# Side-chain edits at a nanobody interface with a DUF1330 protein

## The starting design

The starting design is a nanobody modelled against a helix and the neighbouring strands of a DUF1330 domain-containing protein from Maritimibacter. All structures and binding effects described here are computed, not measured.

Target: MGYEIEMRLWVRPGEDAGFQDYGSRTVAIMARHGARLLDVARPDAVNGPQEILRLRFPSQEAFGAYREDPALAALSDLRARVVKKTEVTA

Starting nanobody: QVQLQESGGGLVQAGGSLRLSCAASGYIYAILETGWYRQAPGKEREFVAAIQLGGSTDYADSVKGRFTISRDNAKNTVYLQMNSLKPEDTAVYYCAAETIFGDKRFYWGQGTQVTVSS

Modelled complex:
């Protein structure tokens, strides 16, 4: 069944455009590691996450390789500018 | 999950130019590649051009040097600039997006007619 994770993201105020850029770049990296997007939600909660993703990687090892991809690390400054908080559960 | 809307088609004389637009909506972060395909009556749908998220482009040999694909990220729109048009370019042009979605990876627009008169 693969390795499923849920990712919850809080976006910094005023950074919606930058978050779109960040999101698109990370989706491309996830795809290189075989990930598929199972569901996406954008809750309308004031203090909750602005986006919730359910993802499936082929394996836990593939998810690990994704986390260590240098292309993801290269996005750290952009991520810090646009993402307030991230929660990941498996 | 993703919707694509083409525009900009029409009737043009040979040697003329048109610019097609493909506006994306929905969960557009999922899009990995956007491209153009075309289908003339009685023929198979064929690849025209594509642009990947990172900006890499690819073109069919029959359109290289005449067509240019580009993207405006602020408008979530991909363009196909078609120059030096020939009657054999006459077709319905379809926008297509490849996505990361697990259940439906490819999304298509409804198409826009391009007719090139001699």
């Amino acid at each position: 069944m693969g390795y499923e994770i849920e990712m919850r993201l809080w976006v910094r105020p005023g950074e919606d455009a930058g978050f779109q850029d960040y999101g698109s770049r990370t989706v491309a990296i996830m795809a290189r590691h075989g990930a598929r997007l199972l569901d996406v939600a954008r809750p309308d909660a004031v203090n909750g996450p602005q986006e919730i993703l359910r993802l499936r990687f082929p394996s836990q090892e593939a998810f690990g390789a994704y986390r260590e991809d240098p292309a993801l690390a290269a996005l750290s400054d952009l991520r810090a500018r646009v993402v307030k908080k991230t929660e990941v559960t498996a | 999950q993703v919707q694509l809307q083409e525009s900009g088609g029409g009737l043009v004389q040979a040697g003329g130019s048109l610019r097609l637009s493909c506006a994306a909506s929905g969960y557009i972060y999922a899009i990995l590649e956007t491209g153009w395909y075309r289908q003339a009556p009685g023929k198979e749908r064929e690849f025209v051009a594509a642009i990947q998220l990172g900006g890499s482009t690819d073109y069919a040999d029959s359109v290289k040097g005449r067509f240019t694909i580009s993207r405006d990220n602020a408008k979530n729109t991909v363009y196909l600039q078609m120059n030096s048009l020939k009657p054999e370019d006459t077709a319905v042009y379809y926008c297509a997006a490849e996505t990361i979605f697990g259940d439906k990876r490819f999304y298509w627009g409804q198409g826009t007619q391009v007719t090139v008169s001699s």

Residues are numbered sequentially along each chain, without an antibody numbering scheme.

The nanobody's Ile28, Tyr29 and Leu32 in CDR1, and Leu53 in CDR2, lie along the target helix running through Phe19 to Ala31. Its Tyr27 reaches across to the target's strands and hydrogen-bonds to Glu51. In CDR3, Ile100 sits between helix and strand, Phe101 rests against target Leu37, and Arg105 lies near the like-charged target Arg36. The backbones of nanobody Ile100 and Gly102 hydrogen-bond to that of Leu37.

Each round edits the incumbent, the best design so far, and is judged against it. Edited residues always belong to the nanobody.

## CDR3, CDR1 and the strand around target Leu37

Round 1 puts glutamate in place of Gly102, and with it installed the nanobody is predicted to be a superior binder. Glycine offers only its backbone hydrogen bond to target Leu37. Glutamate keeps that bond, lies against the target's Arg36 and Leu38, and forms a salt bridge with Arg56. An acid plausibly suits this arginine-flanked site, and the variant becomes the incumbent.

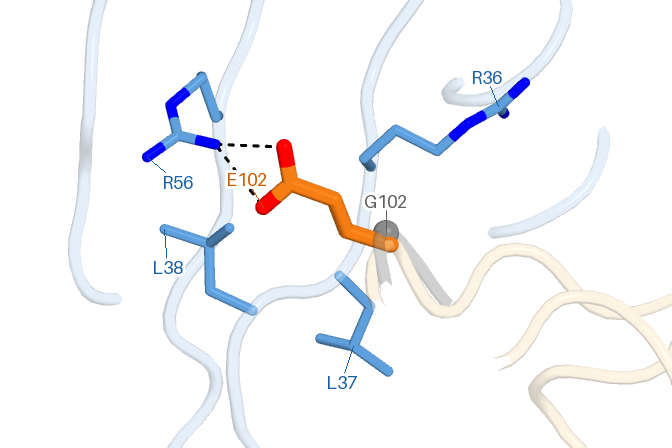
Glutamate in place of Gly102, with the old residue gray, the new side chain orange, and target Arg36, Leu37, Leu38 and Arg56 blue. Here and below, any dashes link polar atoms that lie close in one sampled model; only those that persist from model to model count as bonds in the text.

Round 2 tries tryptophan in place of Ala30, which reduces predicted binding. Alanine only grazes target Val27 and Leu37, whereas tryptophan presses against both and Val40. However, nanobody Tyr27 loses its packing with target Leu37, Val40 and Arg42, suggesting that the large ring displaces a useful neighbour.

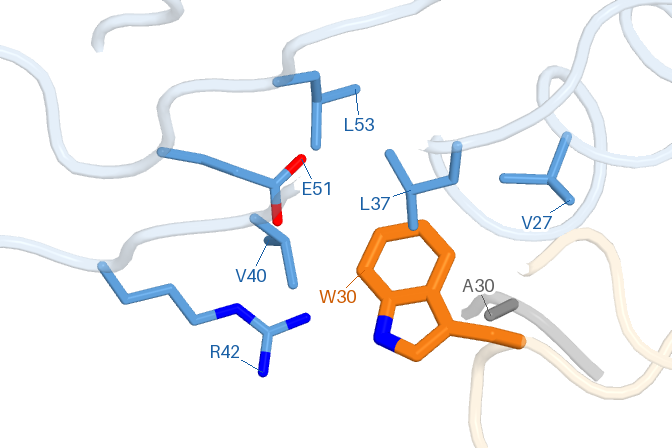
Tryptophan in place of Ala30, near target Val27, Leu37 and Val40.

In round 3, with isoleucine in place of Phe101, the modelled grip is looser than before. Phenylalanine covers target Leu37 and Val40 in the incumbent, while the shorter, branched isoleucine just brushes Leu37. A new contact between nanobody Leu53 and target Ala28 apparently does not compensate.

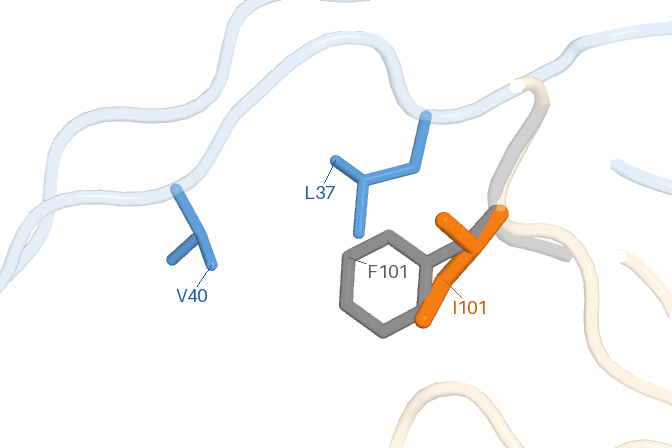
Isoleucine in place of Phe101, beside target Leu37 and Val40.

Round 4 engineers tyrosine in place of Phe101, which preserves predicted binding. The ring still covers target Leu37 and Val40, and its hydroxyl finds no partner. The incumbent keeps phenylalanine.

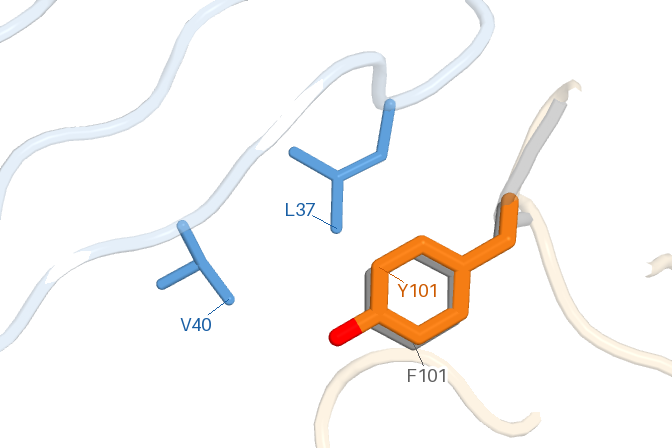
Tyrosine in place of Phe101, beside target Leu37 and Val40.

## Contacts across helix and strand

In round 5, where phenylalanine stands in place of Tyr29, valine in place of Leu32 and tryptophan in place of Arg105, predicted affinity falls steeply. In the incumbent, Tyr29 meets target Phe19, Gln20 and Gly23, Leu32 meets Val27 and Ala31, and Arg105 meets Arg36. The variant cannot be placed reliably on the target, so the contacts offer no explanation and no single edit can be blamed.

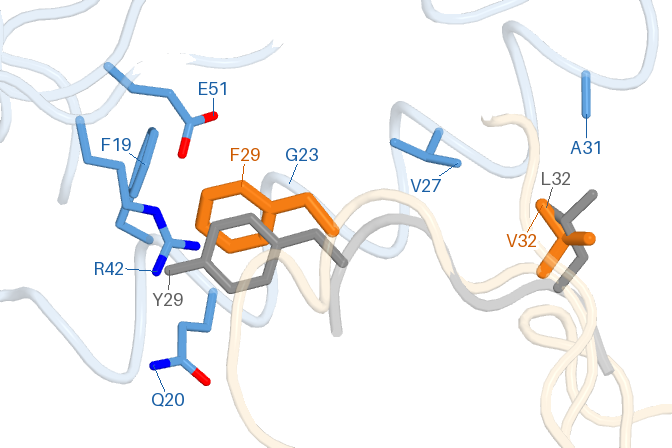
Phenylalanine in place of Tyr29 and valine in place of Leu32, with target Phe19, Gln20, Gly23, Val27 and Ala31.

In round 6, isoleucine in place of Glu102 is predicted to weaken binding. It retains the backbone bond and the packing against target Arg36 and Leu38, but cannot form the salt bridge to Arg56. Nanobody Leu32 also loses target Val27. Together with round 1, this suggests that charge matters here beyond simply filling space.

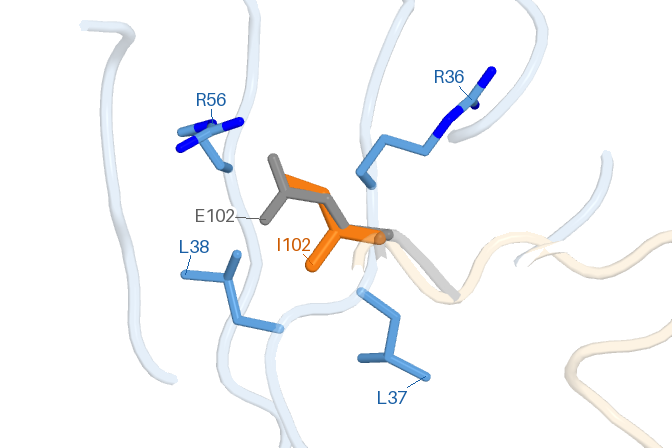
Isoleucine in place of Glu102, among target Arg36, Leu37, Leu38 and Arg56.

Round 7 installs aspartate in place of Ile100, giving a far inferior binder in the prediction. Isoleucine nestles among the target's Val27, Met30, Ala31, Ala35 and Leu37, whereas the variant has no dependable bound arrangement. The likely cause is the cost of stripping water from a charge in a hydrophobic hollow.

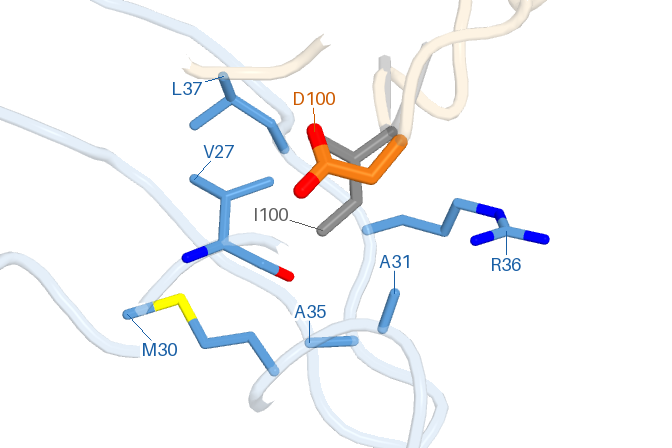
Aspartate in place of Ile100, overlaid on the earlier design's pose, with target Val27, Met30, Ala31, Ala35 and Leu37.

## CDR2 on the helix

Round 8 puts valine in place of the nanobody's Leu53, which improves predicted binding. Leucine touches only target Ser24, while valine touches both Ser24 and Ala28. These small residues lie a helical turn apart, and a compact side chain may settle between them more easily. Valine joins Glu102 in the incumbent.

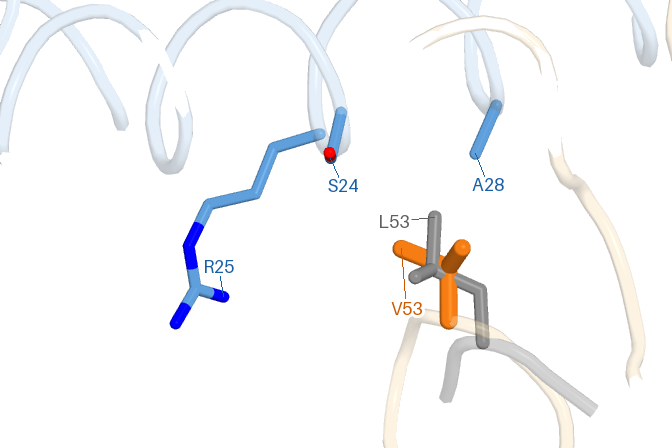
Valine in place of Leu53, beside target Ser24, Arg25 and Ala28.

## The Leu37–Val40 surface and its surroundings

Round 9 tests tyrosine in place of Phe101 on this incumbent, and the computed grip is no tighter or looser. Phenylalanine here covers target Leu37 and Val40 and makes a backbone hydrogen bond to Arg36. Tyrosine keeps only Leu37, while nanobody Tyr29 gains target Gly23. Either ring seems to serve, and phenylalanine stays.

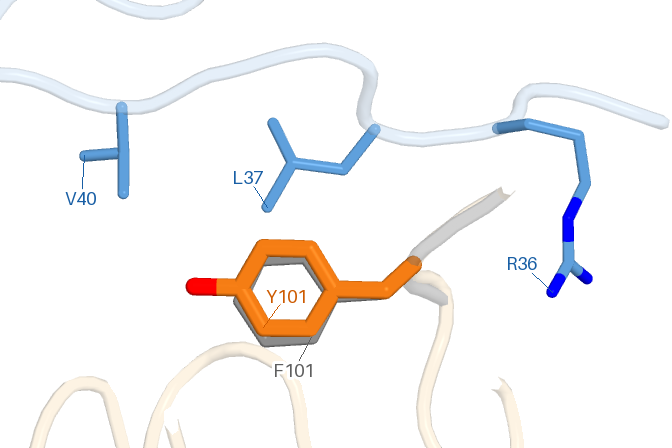
Tyrosine in place of Phe101, with target Arg36, Leu37 and Val40.

Round 10 combines phenylalanine in place of Tyr27, isoleucine in place of Phe101 and aspartate in place of Glu102, loosening predicted binding. Phe27 keeps much of the packing but loses the hydrogen bond to target Glu51, which nanobody Tyr29 takes up while leaving target Phe19. Ile101 again scarcely reaches target Leu37, and Asp102 retains the Arg56 salt bridge. Isoleucine was unfavourable alone, so the other edits cannot be judged.

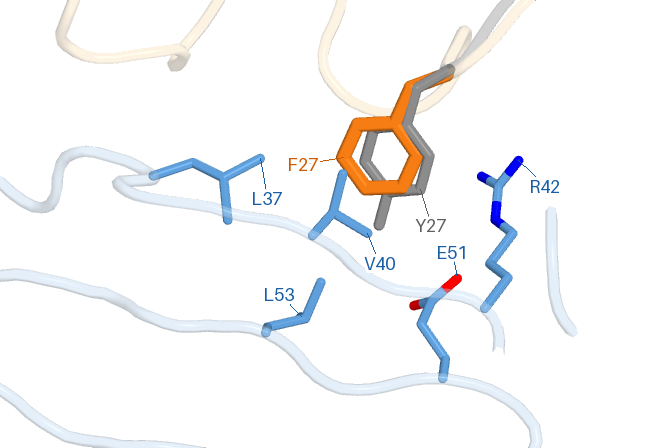
Phenylalanine in place of Tyr27, with target Leu37, Val40, Arg42 and Glu51.

In round 11, where leucine stands in place of Phe101, predicted affinity slips. Leucine keeps target Leu37 but loses Val40 and the backbone bond to Arg36. Tyrosine lost the same contacts without penalty in round 9, so they do not explain the difference. A broad, flat ring may simply cover Leu37 better.

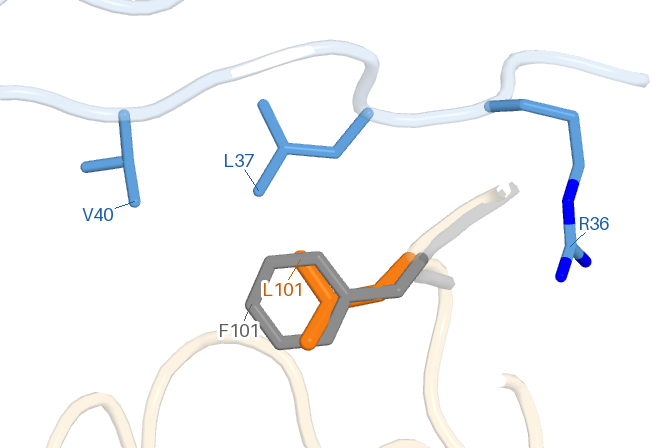
Leucine in place of Phe101, with target Arg36, Leu37 and Val40.

In round 12, threonine in place of Ile28, tyrosine in place of Leu32 and serine in place of Ile100 are predicted to weaken binding greatly. The original residues meet target Gln20, the helix from Val27 to Ala31, and the hydrophobic hollow, respectively. The variant yields no trustworthy complex. A small polar residue at position 100 is a reasonable suspect after round 7, but it is not isolated here.

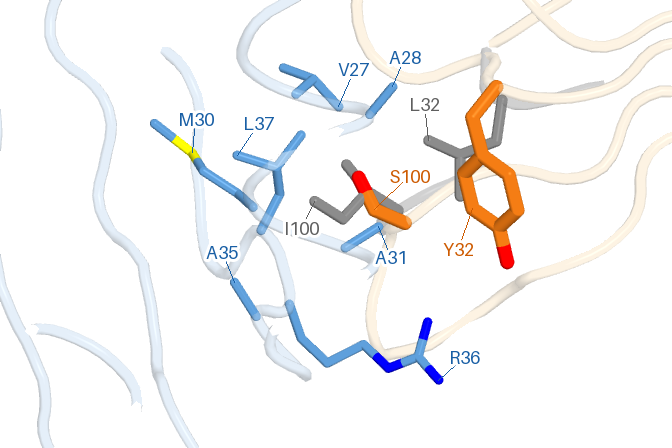
Serine in place of Ile100 and tyrosine in place of Leu32, with target Val27, Ala28, Met30, Ala31, Ala35 and Leu37.

Round 13 installs glutamine in place of Phe101, producing a binder predicted to be inferior. The polar side chain only skims target Arg36 and Leu37, leaving the surface that phenylalanine covered. Nanobody Glu102 loses its packing with Arg36, and the hydrogen bond to target Glu51 passes from nanobody Tyr27 to Tyr29. This again suggests a preference for an aromatic ring.

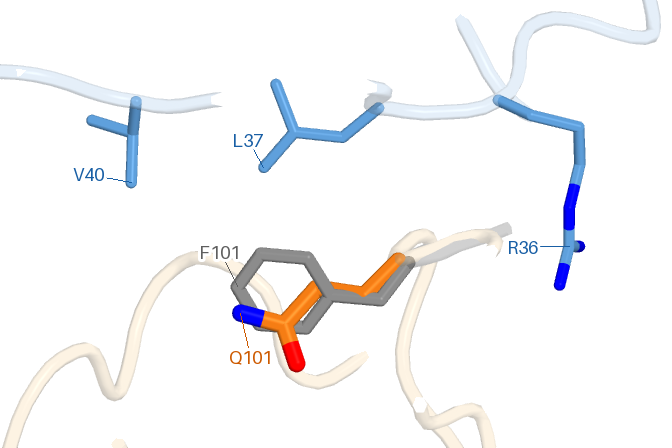
Glutamine in place of Phe101, with target Arg36, Leu37 and Val40.

## CDR1 between the helix and target Glu51

Round 14 introduces arginine in place of Tyr29, arginine in place of Gln52 and aspartate in place of Gly54, which together improve predicted binding. In the incumbent, Tyr29 contacts target Phe19, Gln20, Arg42 and Glu51, with a hydrogen bond to Arg42. Arg29 lies along Phe19, Gln20 and Gly23, hydrogen-bonds to Gln20 and forms a salt bridge with Glu51. It also approaches the like-charged Arg42, and nanobody Asn76 loses its bond to Gln20.

Positions 52 and 54 make no persistent target contact before or after. The salt bridge is therefore a plausible source of the gain, although no variant isolates it. All three edits enter the incumbent.

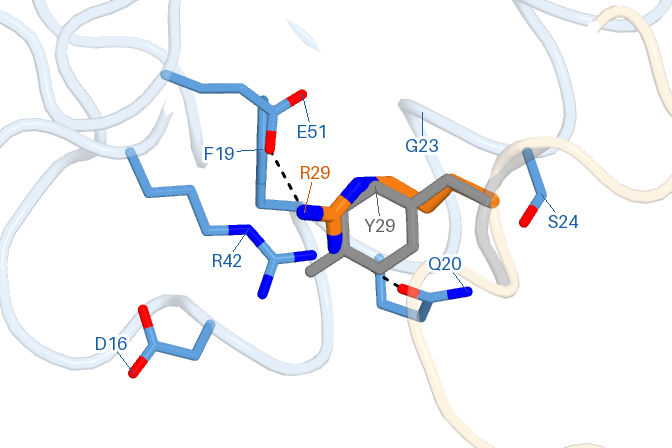
Arginine in place of Tyr29, with target Phe19, Gln20, Gly23, Arg42 and Glu51.

In round 15, with leucine in place of Tyr27, the modelled grip loosens. Tyrosine spans target Leu37, Val40 and Glu51 and hydrogen-bonds to the last, while leucine reaches only Val40. Nanobody Arg29 also loses target Phe19 and Gln20, and new packing elsewhere does not make up the loss. Tyrosine's reach and hydroxyl may both help to seat CDR1.

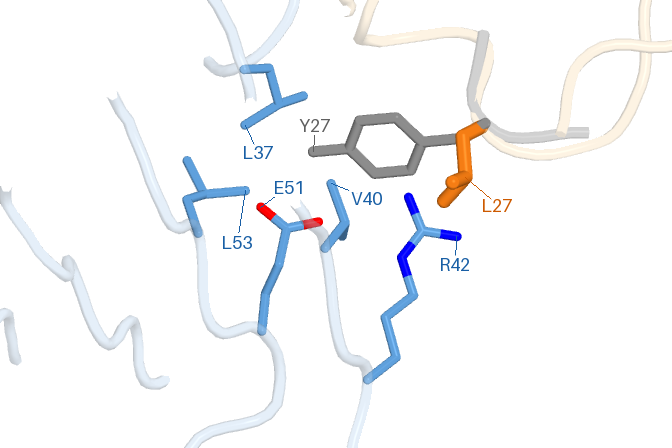
Leucine in place of Tyr27, with target Leu37, Val40, Arg42 and Glu51.

Round 16 engineers glycine in place of Arg29, tyrosine in place of Leu32 and lysine in place of Arg105, loosening predicted binding sharply. Glycine gives up the bonds to target Gln20 and Glu51 and only grazes the helix. Tyr32 keeps target Val27 and Ala31 and adds Ala28, which nanobody Val53 loses. Lys105 remains beside target Arg36, as arginine did. Removing Arg29 is the most visible loss, but crowding by Tyr32 could contribute.

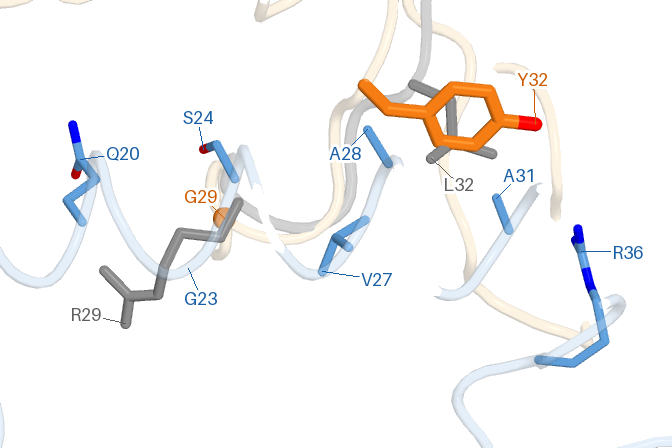
Glycine in place of Arg29 and tyrosine in place of Leu32, with target Gln20, Gly23, Ser24, Val27, Ala28 and Ala31.

In round 17, where glycine stands in place of Arg29, proline in place of Ala30 and glycine in place of Glu102, predicted affinity plunges. No credible binding arrangement emerges. The glycines remove the side chains that pair with target Glu51 and Arg56, and proline may distort CDR1 where alanine lightly touched target Val27. These effects cannot be separated.

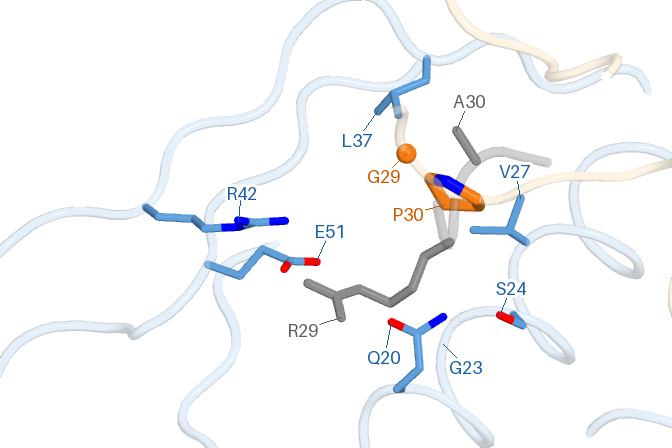
Glycine in place of Arg29 and proline in place of Ala30, overlaid on the earlier design's pose, with target Gln20, Gly23, Val27 and Glu51.

In round 18, aspartate in place of Tyr27, tyrosine in place of Arg29 and aspartate in place of Glu102 are predicted to weaken binding. Asp27 abandons target Leu37, Val40 and Glu51 and merely brushes Arg42. Tyr29 sits against Leu37, away from the helix and Glu51, and nanobody Val53 loses target Ser24. Asp102 keeps glutamate's contacts, so the CDR1 edits seem the likelier cause.

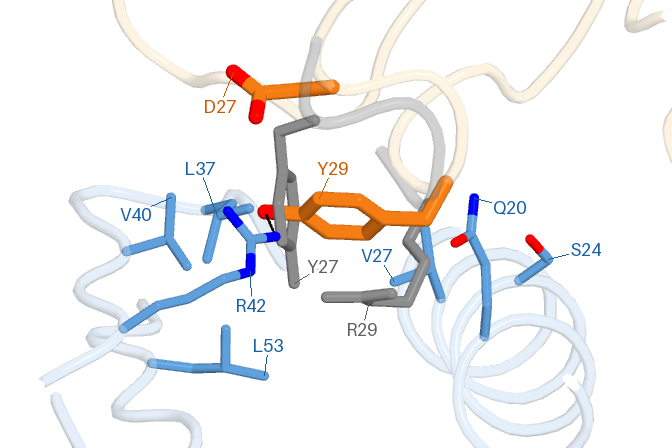
Tyrosine in place of Arg29 and aspartate in place of Tyr27, with target Gln20, Leu37, Val40 and Arg42.

## The resulting complex

The best design is the incumbent from round 14, which differs from the start by Arg29, Arg52, Val53, Asp54 and Glu102. It is predicted to bind far better than the starting nanobody, and its interface is modelled with confidence.

Final nanobody: QVQLQESGGGLVQAGGSLRLSCAASGYIRAILETGWYRQAPGKEREFVAAIRVDGSTDYADSVKGRFTISRDNAKNTVYLQMNSLKPEDTAVYYCAAETIFEDKRFYWGQGTQVTVSS

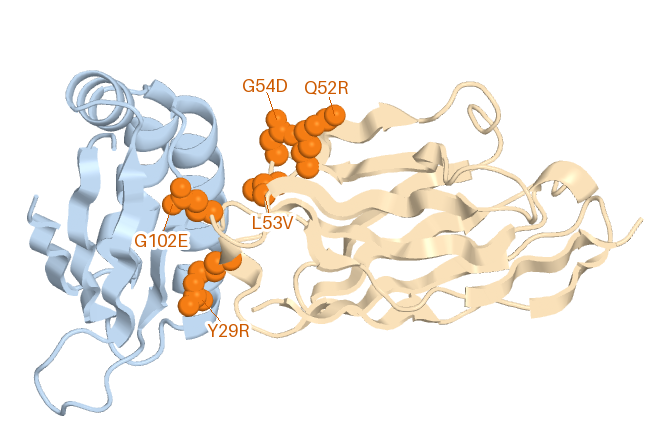
The whole final complex, with the target pale blue, the nanobody pale orange and the side chains that differ from the start as orange spheres.

## What the target asks of a binder

The predictions favor a hydrophobic centre flanked by complementary charges. At the centre, nanobody Ile100 fills the hollow bounded by target Val27, Ala31, Ala35 and Leu37. Position 101 prefers phenylalanine or tyrosine over Leu37, and positions 100 and 102 hydrogen-bond to that residue's backbone.

On one flank, the predictions favor glutamate at 102, paired with target Arg56. Aspartate makes the same contacts but is untested alone. On the other, Tyr27 covers target Leu37 and Val40 and bonds to Glu51. Arg29 also pairs with Glu51, although its benefit is seen only alongside Arg52 and Asp54. Against the helix, compact valine is preferred to leucine at 53. Ile28 and Leu32 add further contact there, but neither is edited alone.

The predictions argue against an acid at 100, aliphatic or polar replacements for the ring at 101, a hydrophobic substitute for Glu102, leucine at 27, and bulk at 30 that displaces Tyr27.